# Nanobody mutations at the interface with an SMc04008-like protein

The target is an SMc04008-like domain-containing protein from Pseudomonadota.

Target sequence: MAKLESNIELEAAAFRRLLAHLDERKDAQNIDLMNLAGFCRNCLSKWYKAAGEEQGIEIEYEDARELVYGMPYSEWKEKYQQKATAEQLARFNEKETDSQKAKEGNAE

Starting nanobody, numbered sequentially along its chain: EVQLVESGGGLVQPGRSLTLSCAASGFIDDDSIAGWYRQAPGKQRELVAAIIFDDTMYADSVKGRFTISRDNAKNSIYLQMNSLRPEDTALYYCAARGPGSPRLYWGQGTQVTVSS

This is the structural model for those sequences.
């Protein structure tokens, strides 16, 4: 089966589309993204910074966050970030706790 | 790989205070989700306090008495426990998830016993 060859321009366009989509969905909190897919906007920011460092490009984390959020992160927090609910945190912990219980039960 | 080590537990009288510490191997910062949980004998593990990015959350039973905090320079989180009650007796666990990591890591626990 033939694979599509890596294309830096296509990958960059897809990444920009992802960021634009997240910008349209500011109601989706980072904890929701973490619960759904195991990563969030801060993860994307750290991945961008890390990719730069692998290429010898020093990137400040706050600059990477500004790129991902489309504004300074402090502004985004003030305008759009909401406090996590007990339910969101419980779901976050429930996935890991249930996996741990299953592993412990199997070992017995 | 992340390791969490709790300390600061002990036997104390009602009304006294304790500070629990949780040292992590190198990634506690403003992008982390971290918390303190406790499990009393015969009960399910319950959330006590959490830091979720820049926000804090507390169980109703500890609001106004306990304070969670984070020291990024020391890769540590703390639980200041004031006005301790016998009902606070439990094994206290630290848990954290670092930036870019989908895995929640747990410490081994530190015992807090509140008794006359």
């Amino acid at each position: 089966m033939a694979k599509l060859e890596s294309n830096i321009e296509l990958e960059a366009a897809a990444f920009r589309r992802l960021l634009a989509h997240l910008d349209e969905r500011k109601d989706a909190q980072n904890i929701d993204l973490m619960n759904l897919a195991g990563f969030c906007r801060n993860c994307l920011s750290k991945w961008y910074k890390a990719a730069g460092e692998e290429q010898g490009i020093e990137i400040e984390y706050e600059d990477a966050r500004e790129l991902v959020y489309g504004m300074p992160y402090s502004e985004w927090k003030e305008k759009y970030q909401q406090k996590a609910t007990a339910e969101q945190l419980a779901r976050f912990n429930e996935k890991e706790t249930d996996s741990q219980k299953a592993k412990e039960g199997n070992a017995e | 790989e992340v390791q969490l080590v709790e300390s600061g537990g002990g036997l104390v009288q009602p009304g006294r205070s304790l500070t629990l510490s949780c040292a992590a191997s190198g990634f506690i910062d403003d992008d982390s989700i971290a918390g303190w949980y406790r499990q009393a004998p015969g009960k399910q593990r319950e959330l006590v306090a959490a830091i979720i990015f820049d926000d804090t959350m507390y169980a109703d039973s500890v609001k106004g008495r306990f304070t969670i905090s984070r020291d990024n320079a020391k890769n540590s989180i703390y639980l200041q426990m004031n006005s301790l009650r016998p009902e606070d007796t439990a094994l206290y666990y630290c848990a954290a998830r670092g930036p870019g990591s989908p895995r929640l890591y747990w410490g081994q626990g530190t015992q807090v016993t509140v008794s006359s």

Every structure and every verdict on binding here is a computed prediction, with nothing measured.

## CDR2 and the CDR3 loop

Round 1. What does D54->W/D55->F in CDR2 do to the starting binder?

Result: The pair is computed to be unfavorable, so the starting binder remains the template, the best design so far. Its D54 forms a salt bridge with target K77, and its D55 rests against target K83. The aromatic replacements add bulk and remove charge beside these lysines, but the variant has no reliable pose, and neither mutation can be blamed alone.

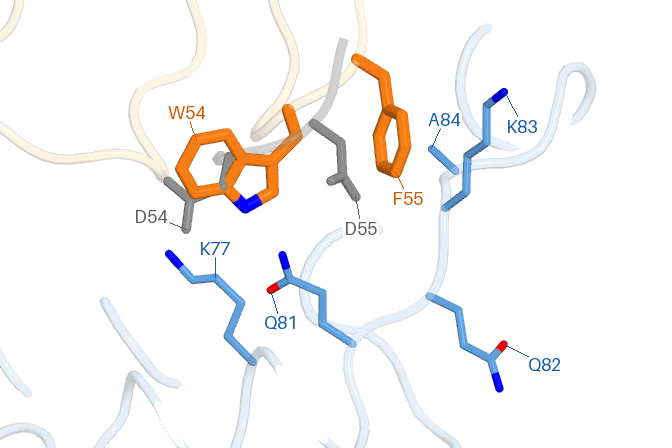
Binder D54->W/D55->F is shown near target K77 and K83, with old side chains gray, new ones orange and target residues blue. Here and below, any dashes link polar atoms that lie close in one sampled model; the description keeps to bonds found in a majority of the models.

Round 2. How does the shorter side chain of I52->V fare in CDR2?

Result: The modelled interface is about as good as before, and the template stands. Binder I52 touches target I31 and A84, whereas valine reaches only A84. Isoleucine's contact with I31 therefore seems to contribute little.

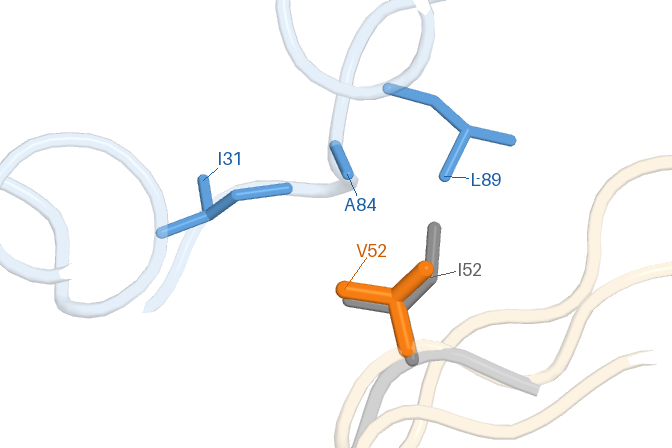
Binder I52->V is shown with target I31, A84 and L89.

Round 3. What happens when I52->L moves the branch point of that side chain?

Result: Predicted binding is essentially unchanged, and I52 stays. Leucine matches isoleucine in size and hydrophobicity, which may explain the tie, but its placement is too uncertain for contacts to be compared.

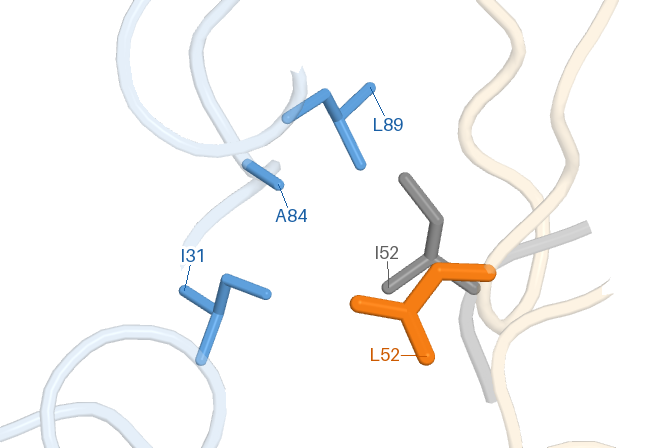
Binder I52->L appears beside target I31, A84 and L89.

Round 4. What is the effect of S101->F in CDR3?

Result: The mutation is computed to be neutral and is not kept. Binder S101 only grazes target M34, suggesting a peripheral position. The model offers no dependable picture of where the phenylalanine goes.

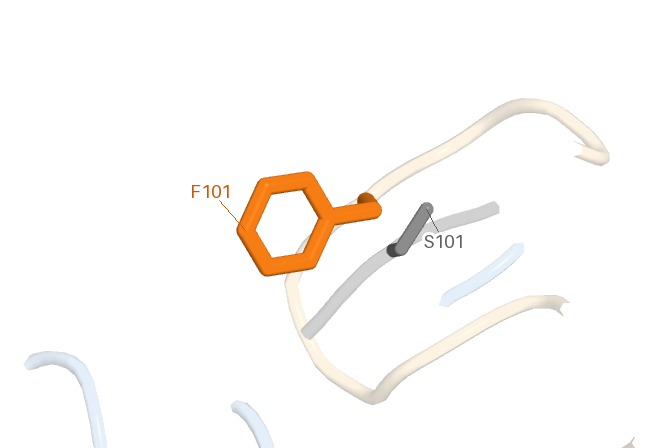
Binder S101->F is shown with no target residue close enough to draw.

Round 5. How does CDR2 respond to an aromatic ring, through I52->F?

Result: The modelled interface improves, and this variant becomes the template. Where isoleucine meets target I31 and A84, phenylalanine lies against N30, I31 and M34 on a target helix. The broad ring probably covers this partly hydrophobic patch better than the smaller aliphatic side chains do.

Elsewhere, binder L47 reaches target A90, and binder D55 gains a salt bridge to target K83 and contact with A84. The improvement comes even though binder D31 loses its hydrogen bonds to target N42 and Y61 and its packing against K46.

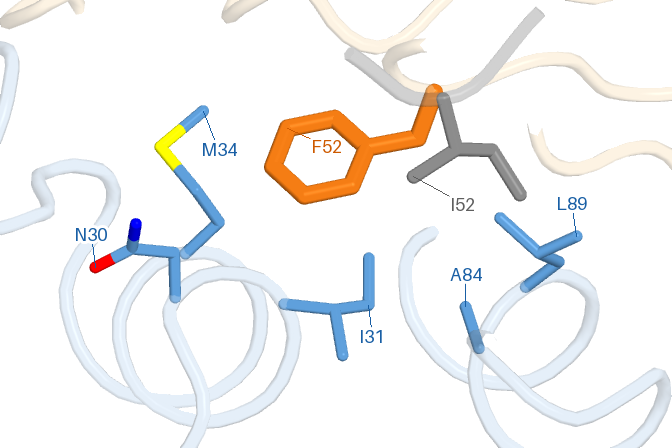
Binder I52->F is shown with target N30, I31, M34 and A84.

## CDR1 and the CDR2 turn

Round 6. What follows from I33->V in CDR1?

Result: The variant is a comparable predicted binder, so the template keeps I33. Both side chains touch target F92, and valine's similar branching may let it fit in the same way. The salt bridge from binder D54 to target K77 disappears at no evident cost.

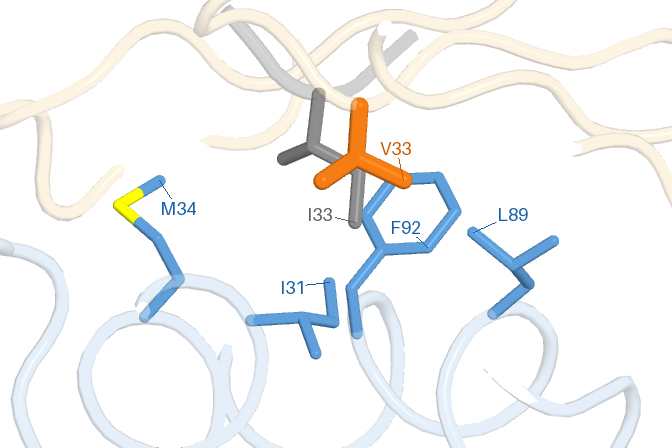
Binder I33->V appears among target I31, M34, L89 and F92.

Round 7. What does removing a CDR2 charge with D55->S do?

Result: The modelled interface holds level, and D55 is retained. Serine gives up the packing and salt bridge with target K83, yet still touches target A84 and hydrogen bonds to its backbone. The bridge from binder D54 to target K77 is again lost. Neither charge pair seems essential, and a small polar residue appears sufficient at position 55.

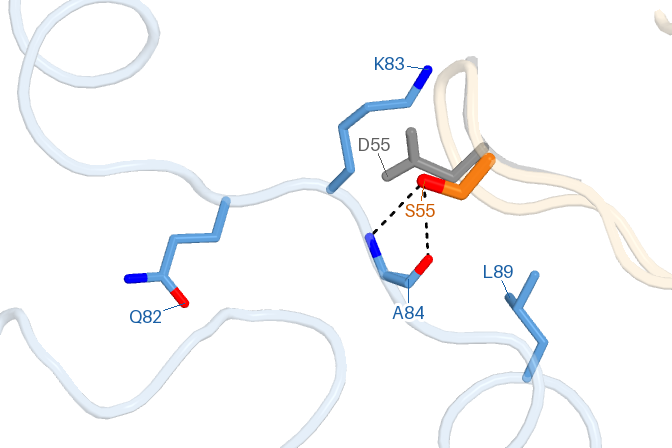
Binder D55->S is shown beside target Q82, K83 and A84.

Round 8. How does I33->M/D55->H, spanning CDR1 and CDR2, compare with the template?

Result: It is a poorer predicted binder and is set aside. In the template, binder I33 contacts target F92, while binder D55 engages target K83 and the A84 backbone. The longer methionine or the histidine ring could disturb these fits, but without a trustworthy pose or either mutation alone, the cause stays open.

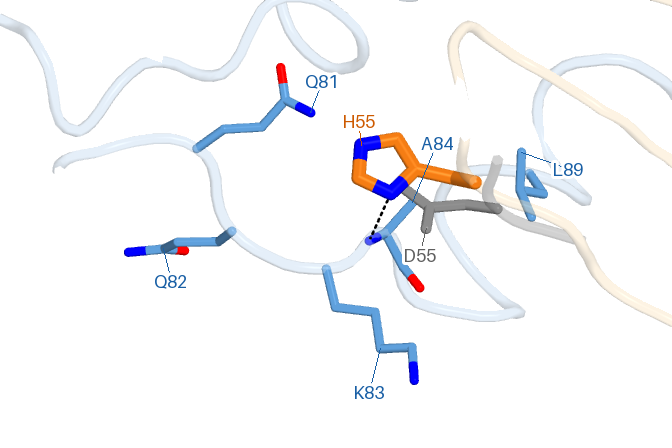
The binder's D55->H mutation is shown with target Q81, Q82, K83 and A84.

Round 9. What comes of exchanging a ring for an amide with F53->Q in CDR2?

Result: The modelled interface improves greatly, and Q53 enters the template. Phenylalanine only brushes target N42, Y73 and Q81, whereas glutamine hydrogen bonds to Y73 and Q81. An amide can both donate and accept hydrogen bonds, which probably suits this polar patch better than a nonpolar ring. Binder D31 also recovers its hydrogen bond to target N42, and binder A50 meets target L89.

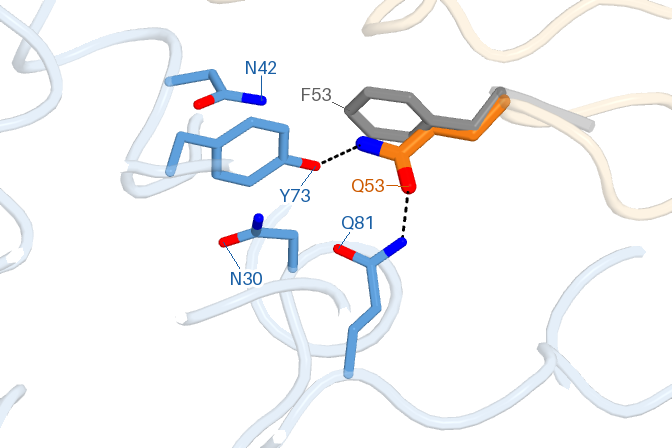
Binder F53->Q appears with target N30, N42, Y73 and Q81.

Round 10. What happens with tryptophans in CDR1 and CDR2, as D29->W/D55->W?

Result: The pair is computed to be strongly unfavorable and is dropped. Binder D29 forms a salt bridge with target K46, while W29 finds no lasting partner. Binder W55 spreads along target Q81 through A84 but lacks aspartate's bridge to K83 and hydrogen bond to the A84 backbone. Wider contact apparently fails to replace these polar interactions, though each mutation's share is unknown.

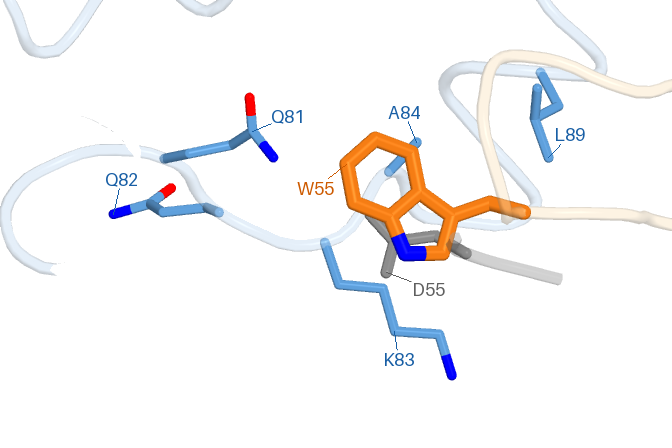
The binder's D55->W mutation is shown along target Q81, Q82, K83 and A84.

## CDR3 and binder positions 33 and 35

Round 11. How does S101->F/R103->K in CDR3 affect the design?

Result: Predicted binding stays much the same, and neither mutation is carried forward. Binder residue 101 skims target G38 as serine or phenylalanine, and binder residue 103 has no stable contact in either form, so both seem peripheral. Binder R97 gains contact with target M34 and a hydrogen bond to the F92 backbone, while binder I33 leaves target I31.

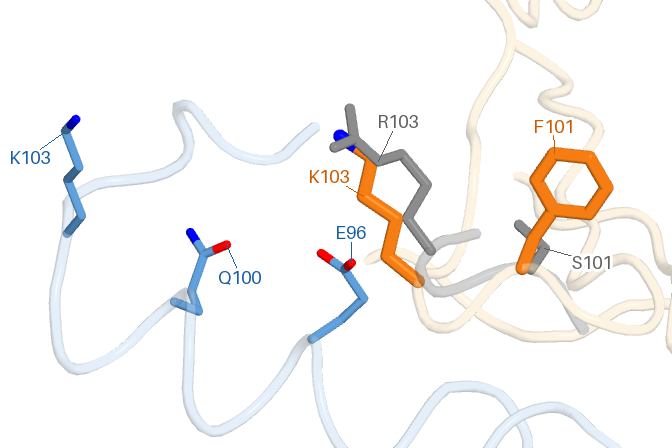
Binder S101->F/R103->K is shown with the target's E96, Q100 and K103.

Round 12. What does replacing glycines in CDR1 and CDR3 with G35->H/G98->L do?

Result: The variant is a better predicted binder, and both mutations join the template. Binder G35 hardly reaches target F92, but histidine hydrogen bonds to the backbone of target L89. Binder L98, like the glycine before it, only skirts target M34 and G38.

Binder R97 and P99 now lean on target M34 and binder D31 meets target C40, while binder I33 loses target I31. The new hydrogen bond may help, as may a less flexible CDR3, but the paired mutations cannot be credited separately.

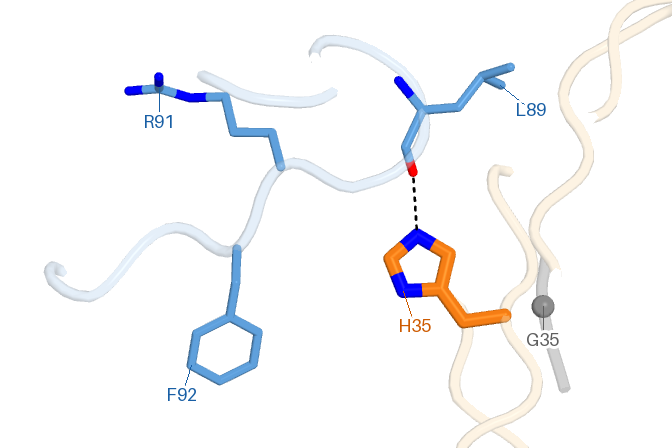
The binder's G35->H mutation appears with target L89, R91 and F92.

Round 13. How does the isomer swap I33->L fare in CDR1?

Result: The modelled interface deteriorates sharply, so I33 stays. Isoleucine touches target M34 in this template, whereas leucine touches F92 and the binder shifts. Binder H35 trades its bond to the target L89 backbone for one to N93, and binder L47 and A50 lose target A90 and L89, respectively.

New contacts from binder F27 to target K46 and binder F52 to target L89 do not compensate. Since valine is tolerated in round 6, branching next to the backbone may matter here.

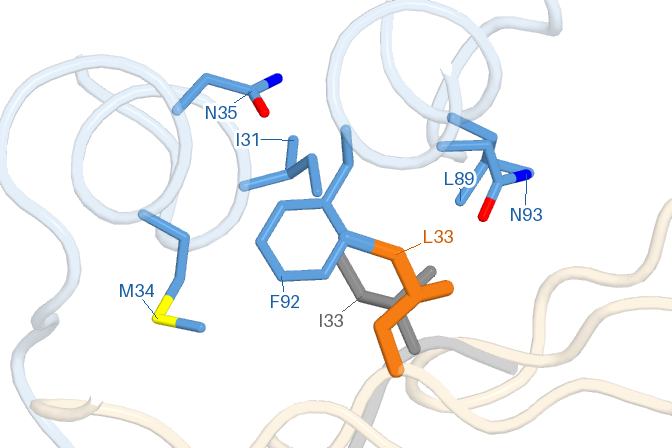
Binder I33->L is shown among target I31, M34, L89, F92 and N93.

Round 14. What is the outcome of the combination I33->L/D55->S?

Result: It is computed to be unfavorable, leaving the template as it is. Binder L33 contacts target I31 and F92 instead of M34. Binder S55 keeps the hydrogen bond to the target A84 backbone but loses K83. Leucine is the likelier cause, given round 13 and serine's neutrality on an earlier template. The contacts do not clearly explain why the pair costs less than leucine alone.

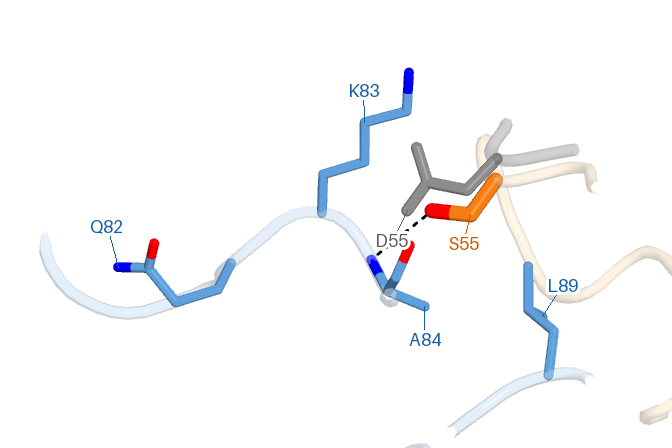
The binder's D55->S mutation is shown near target Q82, K83 and A84.

## Around target F92, L89 and M34

Round 15. What does L104->F change in CDR3?

Result: The variant is neither a better nor a poorer predicted binder, and L104 remains. Leucine sits against target F92 and E96, while phenylalanine only lightly meets R91 and E96. Binder R97 exchanges its contact with target M34 for a hydrogen bond to the N35 backbone, possibly offsetting the looser packing.

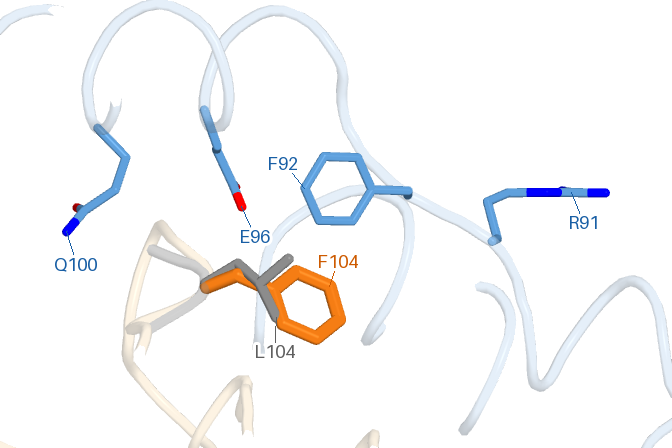
Binder L104->F appears beside target R91, F92, E96 and Q100.

Round 16. How does A50->V in CDR2 turn out?

Result: The modelled interface deteriorates, and the template keeps alanine. Either residue touches target L89, but with valine, binder H35 loses its hydrogen bond to the L89 backbone. The extra bulk may upset the spacing there, outweighing new contacts from binder I33 to target I31 and binder M57 to target A90.

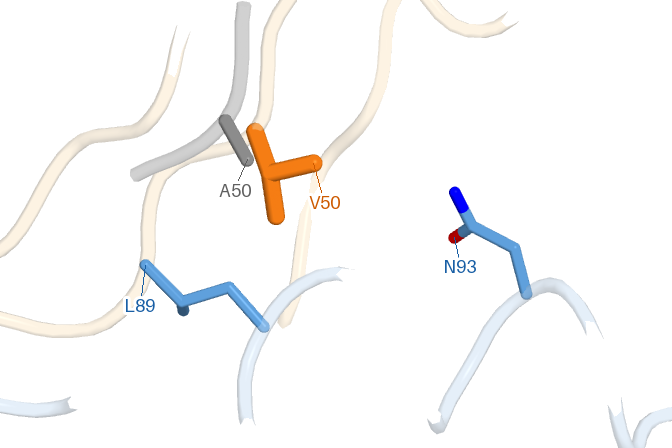
Binder A50->V is shown with target L89 and N93.

Round 17. What follows from P99->L in CDR3?

Result: The variant is a much poorer predicted binder, so P99 is retained. Proline contacts target M34, and leucine reaches C43 and K46 as well, so the contacts alone do not explain the drop. Proline restricts the backbone and may hold CDR3 in a shape that suits the target.

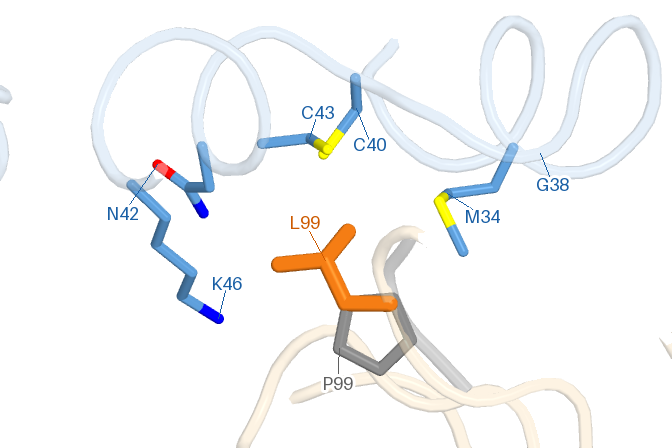
Binder P99->L appears with target M34, C40, C43 and K46.

Round 18. What does F52->L in CDR2 do to this template?

Result: The mutation is computed to be highly unfavorable, and F52 stays. Leucine keeps target I31 but loses N30 and M34. The binder also changes position, and its D31 parts from target C40. Together with rounds 2, 3 and 5, this suggests that the ring spans a surface the aliphatic residues tried cannot cover.

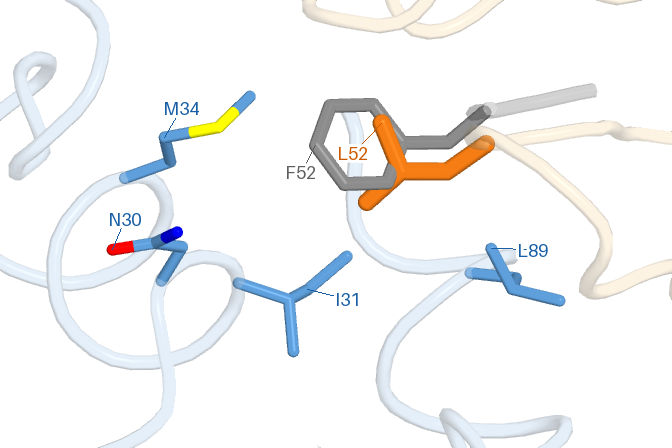
Binder F52->L is shown with target N30, I31, M34 and L89.

## The whole interface

The best design is the template from round 12. It carries G35->H/I52->F/F53->Q/G98->L and is a far better predicted binder than the starting nanobody, with a confidently modelled interface.

Final sequence: EVQLVESGGGLVQPGRSLTLSCAASGFIDDDSIAHWYRQAPGKQRELVAAIFQDDTMYADSVKGRFTISRDNAKNSIYLQMNSLRPEDTALYYCAARLPGSPRLYWGQGTQVTVSS

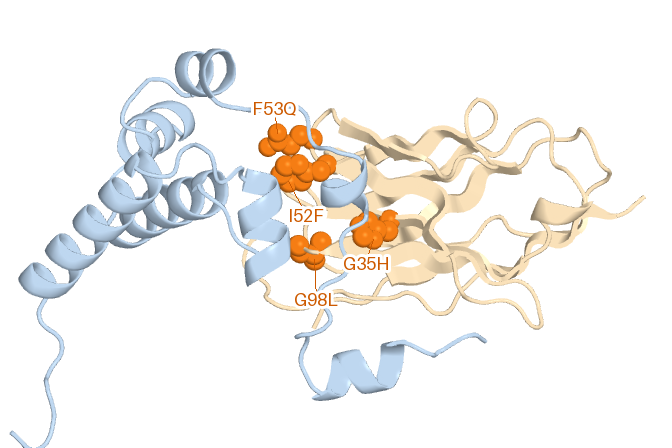
The final complex is shown with the target pale blue, the binder pale orange and the side chains that differ from the start as orange spheres.

The predictions favor a binder that covers the target helix bearing N30, I31 and M34 with an aromatic ring at position 52, joined at M34 by a beta-branched residue at 33 and proline at 99. Next door, they favor an amide at binder position 53, which keeps its hydrogen bond to target Q81 in the final model.

At target L89, they favor a small alanine at binder position 50 and the backbone hydrogen bond from binder H35, whose benefit is seen only together with L98. Binder L47, M57, L104 and W106 add hydrophobic contacts along target A86 to F92. Binder D29 and D31 pair with target K46, and binder R97 with target E96. At binder position 55, aspartate or serine can bond to the target A84 backbone.

The predictions argue against leucine at binder positions 33, 52 and 99, and against valine at 50. Rings at 55 are also suspect, although each appears only alongside another mutation. Phenylalanine at 101 or 104 brings no predicted gain.